# Designing a minibinder for POP5

The target was ribonuclease P/MRP protein subunit POP5 from Taphrinales.

Target sequence: MVRLKNRYILFEVLHPSTEVLSISQRQLVDMLRDEVALNFGKHGSGLLASSLHLKYYSSMTGRGILQADRAHYRLAWAALTYLKLPGQHRVSNEAIGPVIKVLGISGTIRKAEERLISVDQHQLFIQG

Starting binder: SILVKLVEEIVEIAKEQKNEELEEAAEEFLEKMEKSDEDDEWKEILIKIAIKVVKDPDDSPAYKVQVIKQLIQLFVDN

Structure prediction before any mutation:
Amino acid sequence: MVRLKNRYILFEVLHPSTEVLSISQRQLVDMLRDEVALNFGKHGSGLLASSLHLKYYSSMTGRGILQADRAHYRLAWAALTYLKLPGQHRVSNEAIGPVIKVLGISGTIRKAEERLISVDQHQLFIQG
Amino acid sequence: SILVKLVEEIVEIAKEQKNEELEEAAEEFLEKMEKSDEDDEWKEILIKIAIKVVKDPDDSPAYKVQVIKQLIQLFVDN
Repeated sequence: MVRLKNRYILFEVLHPSTEVLSISQRQLVDMLRDEVALNFGKHGSGLLASSLHLKYYSSMTGRGILQADRAHYRLAWAALTYLKLPGQHRVSNEAIGPVIKVLGISGTIRKAEERLISVDQHQLFIQG
Repeated sequence: SILVKLVEEIVEIAKEQKNEELEEAAEEFLEKMEKSDEDDEWKEILIKIAIKVVKDPDDSPAYKVQVIKQLIQLFVDN
């Protein structure tokens, strides 16, 4: 069997409210696939869609790990940076709505999980 | 080049919007794009995203800055 090369994108949904709790894993992946189709053309959406798998997502932290193949992971990364999530609307020009921050890229799921743990530990230190 | 002119448009839009932080981010975007060894196809994808975000009237000034700063990271020279 040919070994498939994947990349794992660790991301965090930054949310000013509890609206993040209403977004399912399926909704997030569907929105991402739609965004790729809109911005990178129809020929890209089929290849990226078959490679995208949300390996982990916690509504408690808003953090997740997205798997994509090595050939298209940068398209998924780019889409995540500007994906607009439903929820908080801009109520002023200074407000930031829900946004996704990419925290890192890893070649294995284990490295992505290690980085997730490190981010969680750092976050607790800053808050505490 | 045509890519440089497109990014200069982003800088001018930031000036018209009187968003100094966005202007600084757009100038950094231009610098990183010019120094990057990435192919022009990838650079063009990132520039098109930047233009779309900066021109969208529904995007807040702060959101525009955050997206541009994140796009800079995609000029990776690994």

All structures and changes in binding described here were computed, not measured.

## Step 1

Introduced into the starting binder, phenylalanine in place of Asp59, leucine in place of Pro61 and leucine in place of Tyr63 were predicted to impair binding severely. No reliable pose emerged, and the start remained the working design. Asp59 had formed a salt bridge with target Lys84, Pro61 had touched target Asn93, and Tyr63 had hydrogen-bonded to the backbone of target Tyr82. The greasy replacements could supply neither polar interaction.

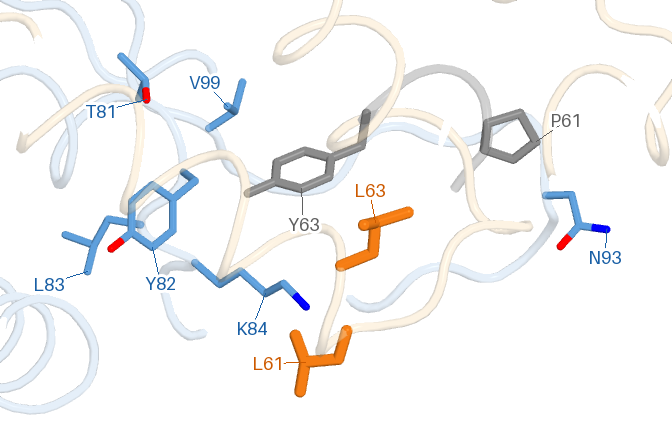
Leucines in place of Tyr63 and Pro61, overlaid on the earlier pose near target Tyr82, Lys84 and Asn93, with old side chains gray, new ones orange and target residues blue. Each close-up shows one of several predicted models, with close polar atoms joined by dashes; the text goes by what most predictions agree on, which may be fewer bonds.

## Step 2

With leucine in place of Ile49, asparagine in place of Asp58 and arginine in place of Tyr63, binding was expected to be better, and this became the working design. Leu49 kept the contacts with target Phe40 and Tyr82 and added Asn39 and Ala78. Arg63 preserved the hydrogen bond to the target's Tyr82 backbone and added another at Leu83, as suits a long donor facing backbone carbonyls. Position 58 stayed peripheral.

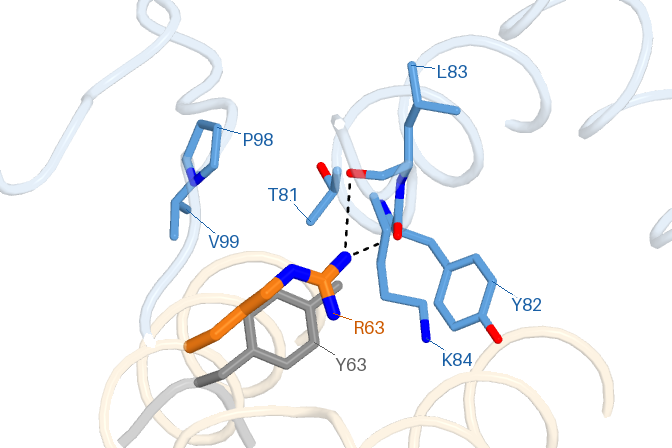
Arginine in place of Tyr63, beside target Tyr82, Leu83, Lys84 and Val99.

## Step 3

Modeling suggested that, given phenylalanine in place of Leu46, histidine in place of Asn58 and lysine in place of Gln66, the binder lost affinity. Phe46 rested on target Arg74 and Ala78, where leucine had only grazed Ala78, while the other two positions remained marginal. Binder Ile45 lost touch with target Leu75, but the contacts did not clearly explain the decline.

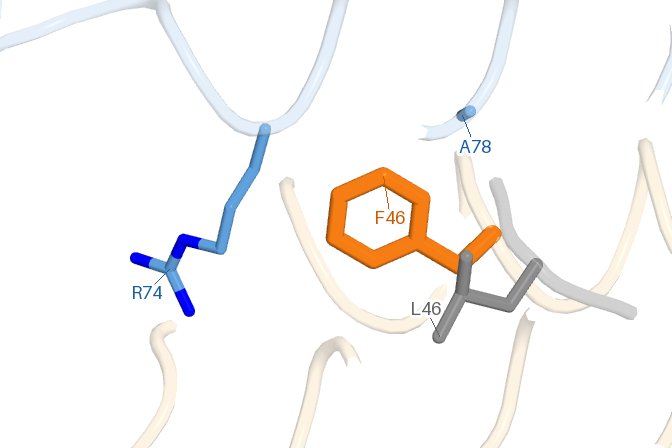
Phenylalanine in place of Leu46, beside target Arg74 and Ala78.

## Step 4

The variant with asparagine in place of Glu41 and tryptophans in place of Leu49 and Leu74 was predicted to be a much worse binder, and could not be placed reliably. Leu49 had nestled against target Phe40 and Tyr82, and Leu74 against target Trp77 and Ala78, so the large rings may have crowded the interface. Glu41's hydrogen bond to target His43 was also at stake.

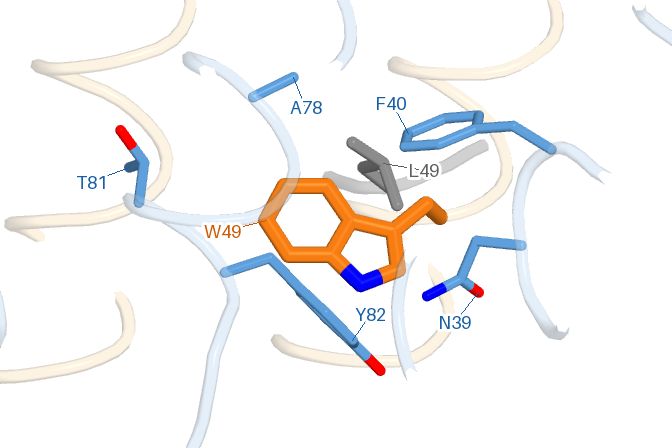
Tryptophan in place of Leu49, overlaid on the earlier pose near target Asn39, Phe40, Ala78 and Tyr82.

## Step 5

Swapped into the working design, aspartate in place of Glu41, phenylalanine in place of Trp42 and asparagine in place of Asp59 sharply weakened predicted binding, leaving the pose uncertain. Trp42 had covered target Arg74 and Leu75, and a smaller ring offers less surface. The shorter acid may also have fallen short of target His43, while position 59 gave up its charge beside target Lys84.

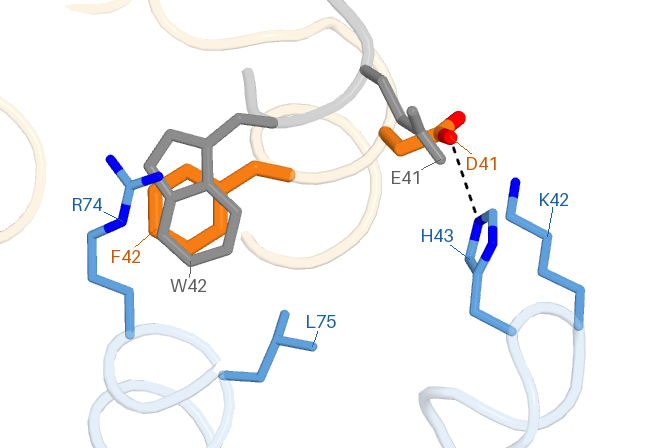
Phenylalanine in place of Trp42 and aspartate in place of Glu41, with target His43, Arg74 and Leu75.

## Step 6

With serines in place of Asp59 and Pro61 and tryptophan in place of Gln73, binding was expected to be far poorer. No dependable pose was found. Asp59 had leaned on target Lys84, but Pro61 had no lasting contact and Gln73 only brushed target Trp77. These contacts explained little, although losing proline may have loosened the start of the binder's fourth helix.

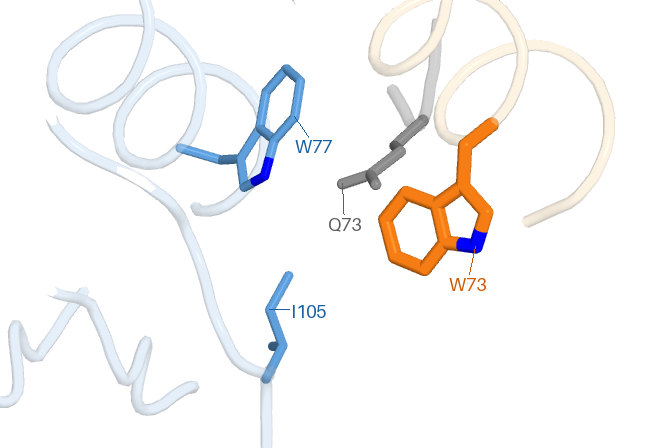
Tryptophan in place of Gln73, with target Trp77 and Ile105.

## Step 7

Modeling suggested that, with phenylalanine in place of Trp42, glutamate in place of Leu46 and alanine in place of Pro61, the binder lost much of its affinity. Its placement was unresolved. The ring that had lain on target Arg74 and Leu75 shrank again, and a charge near the nonpolar target Ala78 may have been costly to bury.

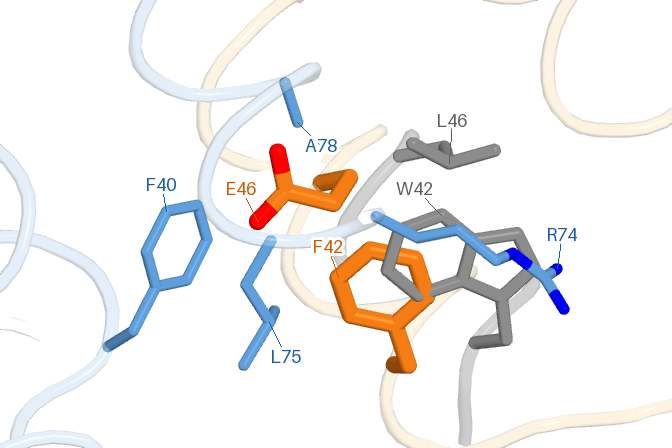
Phenylalanine in place of Trp42 and glutamate in place of Leu46, overlaid on the earlier pose near target Phe40, Arg74, Leu75 and Ala78.

## Step 8

The variant with glycine in place of Asp56 and asparagines in place of Arg63 and Leu74 was predicted to be a far worse binder, without a trustworthy pose. Asp56 had only skimmed target Lys84. Asparagine, however, was probably too short to reproduce Arg63's bonds to the target's Tyr82 and Leu83 backbone, and too polar to replace Leu74 against target Trp77 and Ala78.

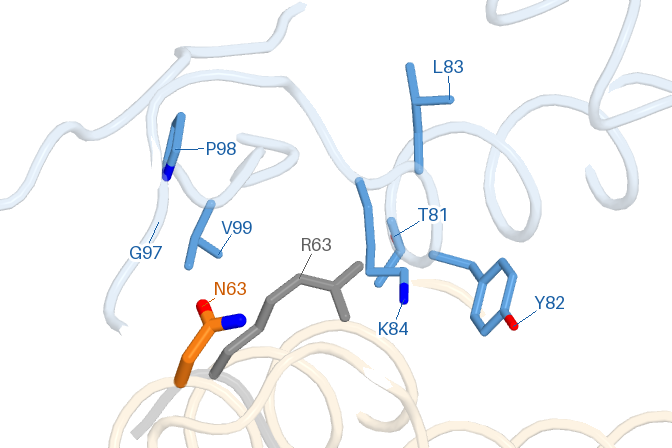
Asparagine in place of Arg63, overlaid on the earlier pose near target Tyr82, Leu83, Lys84 and Val99.

## Step 9

Swapped into the working design, methionine in place of Ala62, asparagine in place of Gln70 and histidine in place of Asp77 greatly boosted predicted binding, and all were carried forward. Positions 62 and 77 had lacked stable contacts. Now Met62 reached the hydrophobic target residues Leu14 and Val99, and His77 lay against target Tyr73 and Ile105. Asn70 kept glutamine's hydrogen bonds to the target's Ile100 and Val102 backbone and gained bonds with Thr81 and, through backbone, Trp77.

The pose shifted, letting binder Asn58 bond to target Arg90 while Glu38 and Glu41 parted from target Arg74 and His43. The gain could not be assigned to any single substitution.

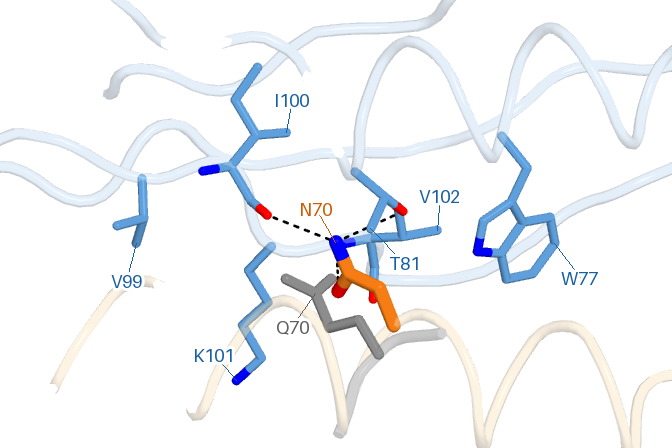
Asparagine in place of Gln70, among target Trp77, Thr81, Ile100 and Val102.

## Step 10

With glutamine in place of Asn58, leucine in place of Met62 and asparagine in place of Leu74, binding was expected to be much poorer. Gln58 lost the hydrogen bond to target Arg90, and Leu62 left target Leu14 and scarcely reached Val99. Asn74 gained a bond to the backbone of target Arg74, which apparently could not offset these losses. Even conservative substitutions can change a side chain's reach.

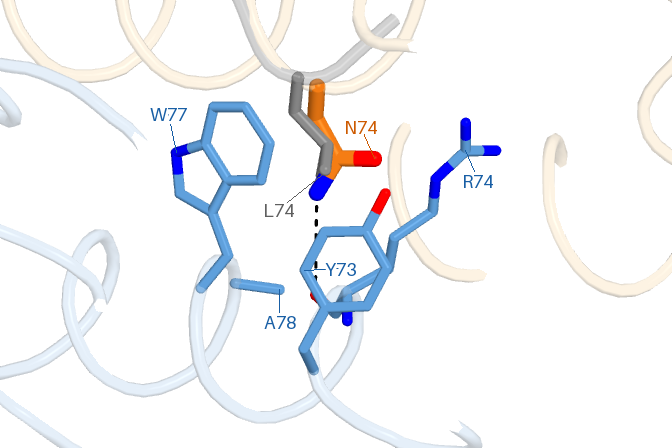
Asparagine in place of Leu74, beside target Arg74, Trp77 and Ala78.

## Step 11

Modeling suggested that, with lysine in place of Glu41, phenylalanine in place of Leu46 and glutamate in place of Asp59, the binder retained about the same affinity. The working design stayed unchanged. Position 41 had no lasting contact before or after, and Glu59 preserved the salt bridge to target Lys84. Phe46 added packing against target Phe40, Arg74 and Ala78, with no net benefit evident.

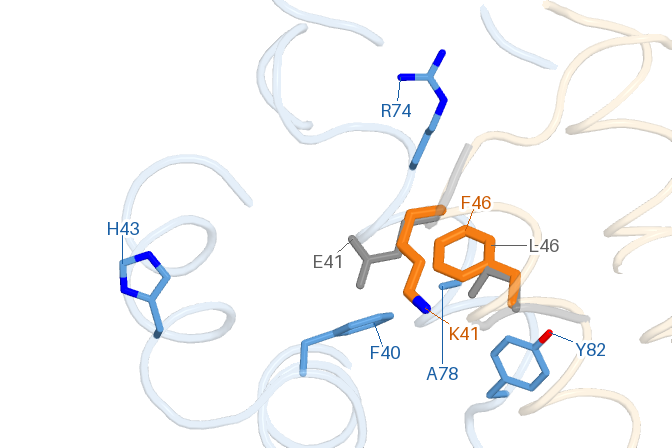
Phenylalanine in place of Leu46 and lysine in place of Glu41, with target Phe40, His43, Arg74 and Ala78.

## Step 12

The variant with leucine in place of Glu38, asparagine in place of Ile45 and methionine in place of Leu74 was predicted to be a better binder and became the working design. Leu38 settled against target Arg74, whose long stem can accept nonpolar packing, where glutamate had no longer made contact. Met74 extended leucine's contact with target Trp77 to Arg74 and Ala78. Position 45 stayed out of contact. Binder Trp42 also gained target Phe40 and Leu75, although Arg63 lost its bond to target Leu83.

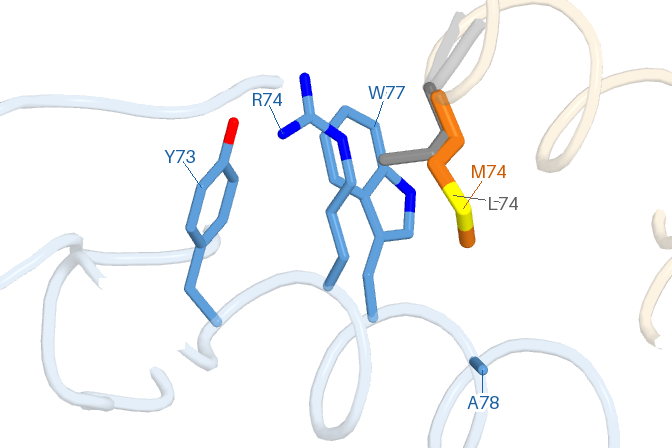
Methionine in place of Leu74, against target Arg74, Trp77 and Ala78.

## Step 13

Swapped into the working design, proline in place of Asp56, glycine in place of Pro61 and leucine in place of Arg63 strongly impaired predicted binding. Leu63 still touched target Val99 but lost Lys84 and the bond to the Tyr82 backbone, and Gly61 lost target Glu94. Binder Pro57 and Asn58 also released target Arg90, perhaps because moving a proline reshaped their loop.

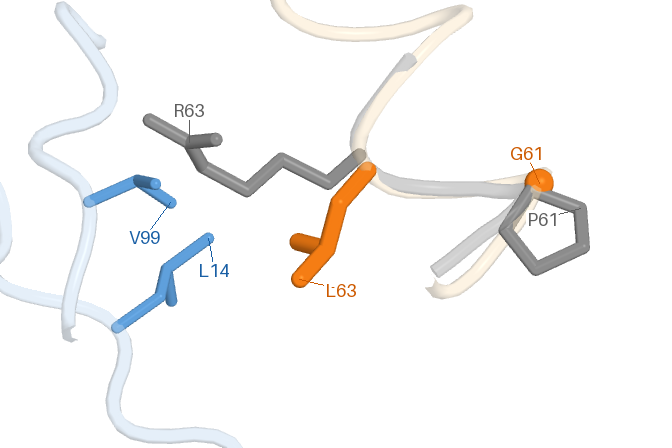
Leucine in place of Arg63 and glycine in place of Pro61 near target Leu14 and Val99, with the old binder overlaid on the new pose.

## Step 14

With tyrosines in place of Trp42 and Gln66 and valine in place of Gln73, binding was expected to be far poorer. Tyr42 bonded to the target backbone at Ala71 and Arg74 but lost Phe40. Tyr66 traded target Val99 and Lys101 for Thr81 and Ile100, and Val73 could not keep glutamine's bond to the target's Val102 backbone. The pose shifted and binder Leu46 left target Tyr82, suggesting that the new bonds came at the expense of the overall fit.

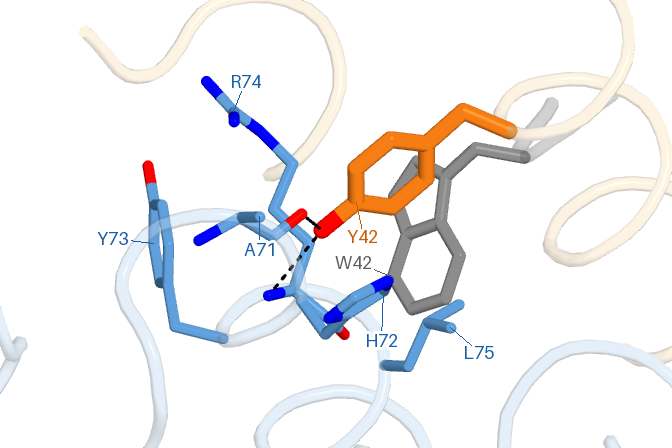
Tyrosine in place of Trp42 near target Ala71, Arg74 and Leu75, with the old binder overlaid on the new pose.

## Step 15

Modeling suggested that, with phenylalanine in place of Leu46, asparagine in place of Arg63 and tyrosine in place of Gln73, the binder lost affinity. Tyr73 gave up the bond to target Val102 but gained broad packing and bonds to target Ile105 and Arg115. Phe46 moved its packing from target Tyr82 to Arg74 and Ala78. Asn63 lost target Lys84 and the Tyr82 backbone bond, a plausible cause, since Phe46 had been tolerated in step 11.

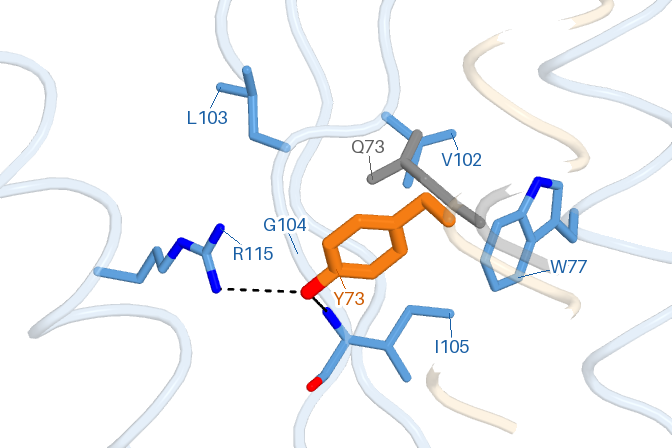
Tyrosine in place of Gln73, near target Trp77, Val102, Ile105 and Arg115.

## Step 16

The variant with asparagine in place of Asp59, methionine in place of Gln66 and leucine in place of Met74 was predicted to bind about equally well and was not adopted. Asn59 turned the salt bridge with target Lys84 into a hydrogen bond. Met66 still touched target Val99 and Lys101, and Leu74 matched methionine's contacts. This hinted that the gain in step 12 did not depend on methionine.

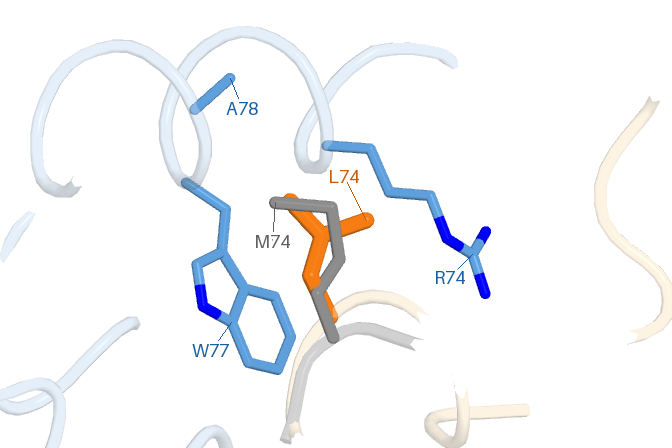
Leucine in place of Met74, against target Arg74, Trp77 and Ala78.

## Step 17

Swapped into the working design, glutamate in place of Asp59, leucine in place of Asn70 and tryptophan in place of Leu71 drastically reduced predicted binding, and no convincing pose remained. Glu59 had been tolerated in step 11, so suspicion fell on the others. Leucine's side chain could not reproduce Asn70's hydrogen bonds to target Thr81, Ile100 and Val102, and tryptophan may have been too bulky where Leu71 had met target Thr81.

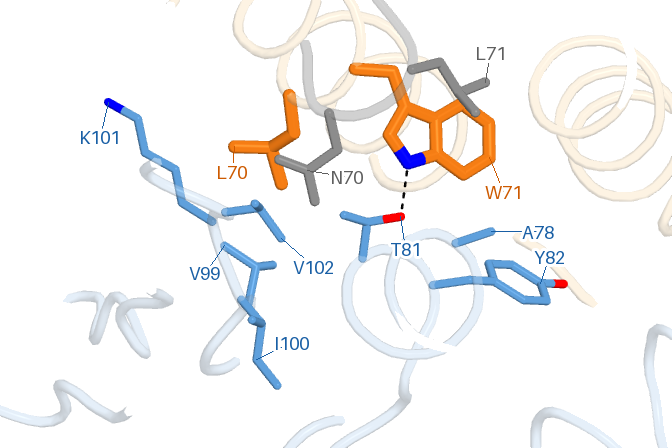
Leucine in place of Asn70 and tryptophan in place of Leu71, with target Thr81, Tyr82, Ile100 and Val102.

## Step 18

With valine in place of Leu49, serine in place of Val67 and glutamine in place of His77, binding was expected to be much poorer. Val49 no longer reached target Asn39, and Ser67 lost target Tyr82 and only grazed Thr81. Gln77 kept target Trp77 and Ile105 but lost histidine's packing and hydrogen bond with Tyr73. Each smaller side chain seemed to leave part of the target uncovered.

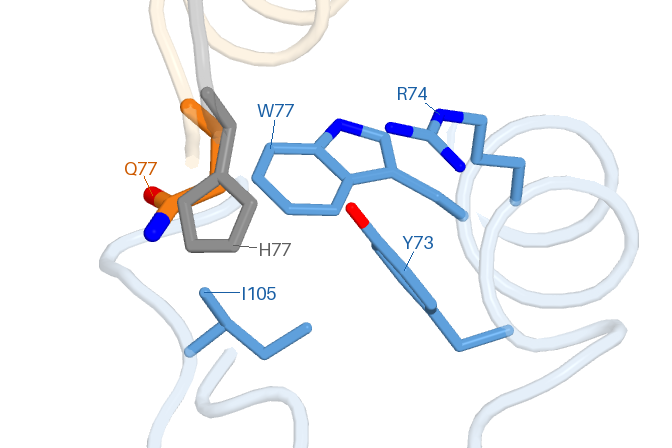
Glutamine in place of His77, near target Tyr73, Arg74, Trp77 and Ile105.

## What the predictions favored

The best design came from step 12 and combined the substitutions of steps 2, 9 and 12. It was predicted to bind far better than the start, with a confidently modeled interface.

Final binder: SILVKLVEEIVEIAKEQKNEELEEAAEEFLEKMEKSDLDDEWKENLIKLAIKVVKDPNDSPMRKVQVIKNLIQMFVHN

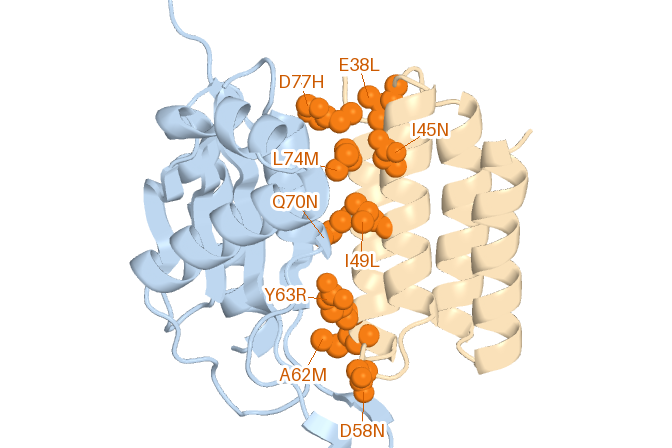
The final complex, with the target pale blue, the binder pale orange and side chains that differ from the start as orange spheres.

Because substitutions came in groups, the preference at each position remained an inference. Against the target's helices, the predictions favored a large aromatic at binder position 42, with Trp42 covering target Phe40, Arg74 and Leu75. They favored medium-sized nonpolar side chains around it: Leu38 on target Arg74, Leu46, Leu49, Val67 and Leu71 around target Thr81 and Tyr82, and methionine or leucine at 74 on target Trp77. At the margins, binder Met62 reached target Leu14 and Val99, and His77 met target Tyr73 and Ile105.

Exposed target backbone appeared to want well-placed hydrogen bonds, from binder Arg63 to Tyr82 and from binder Asn70 and Gln73 to the strand holding Ile100 and Val102. In the binder's loop, Asn58 engaged target Arg90, while aspartate, glutamate or asparagine at 59 could serve target Lys84.

The predictions argued against variants that shrank Trp42, shortened Arg63, replaced Pro61, made position 70 nonpolar or 74 polar, or put tryptophan at 49, 71 or 74. They favored extending the interface while preserving its backbone hydrogen bonds and the close fit around target Tyr82.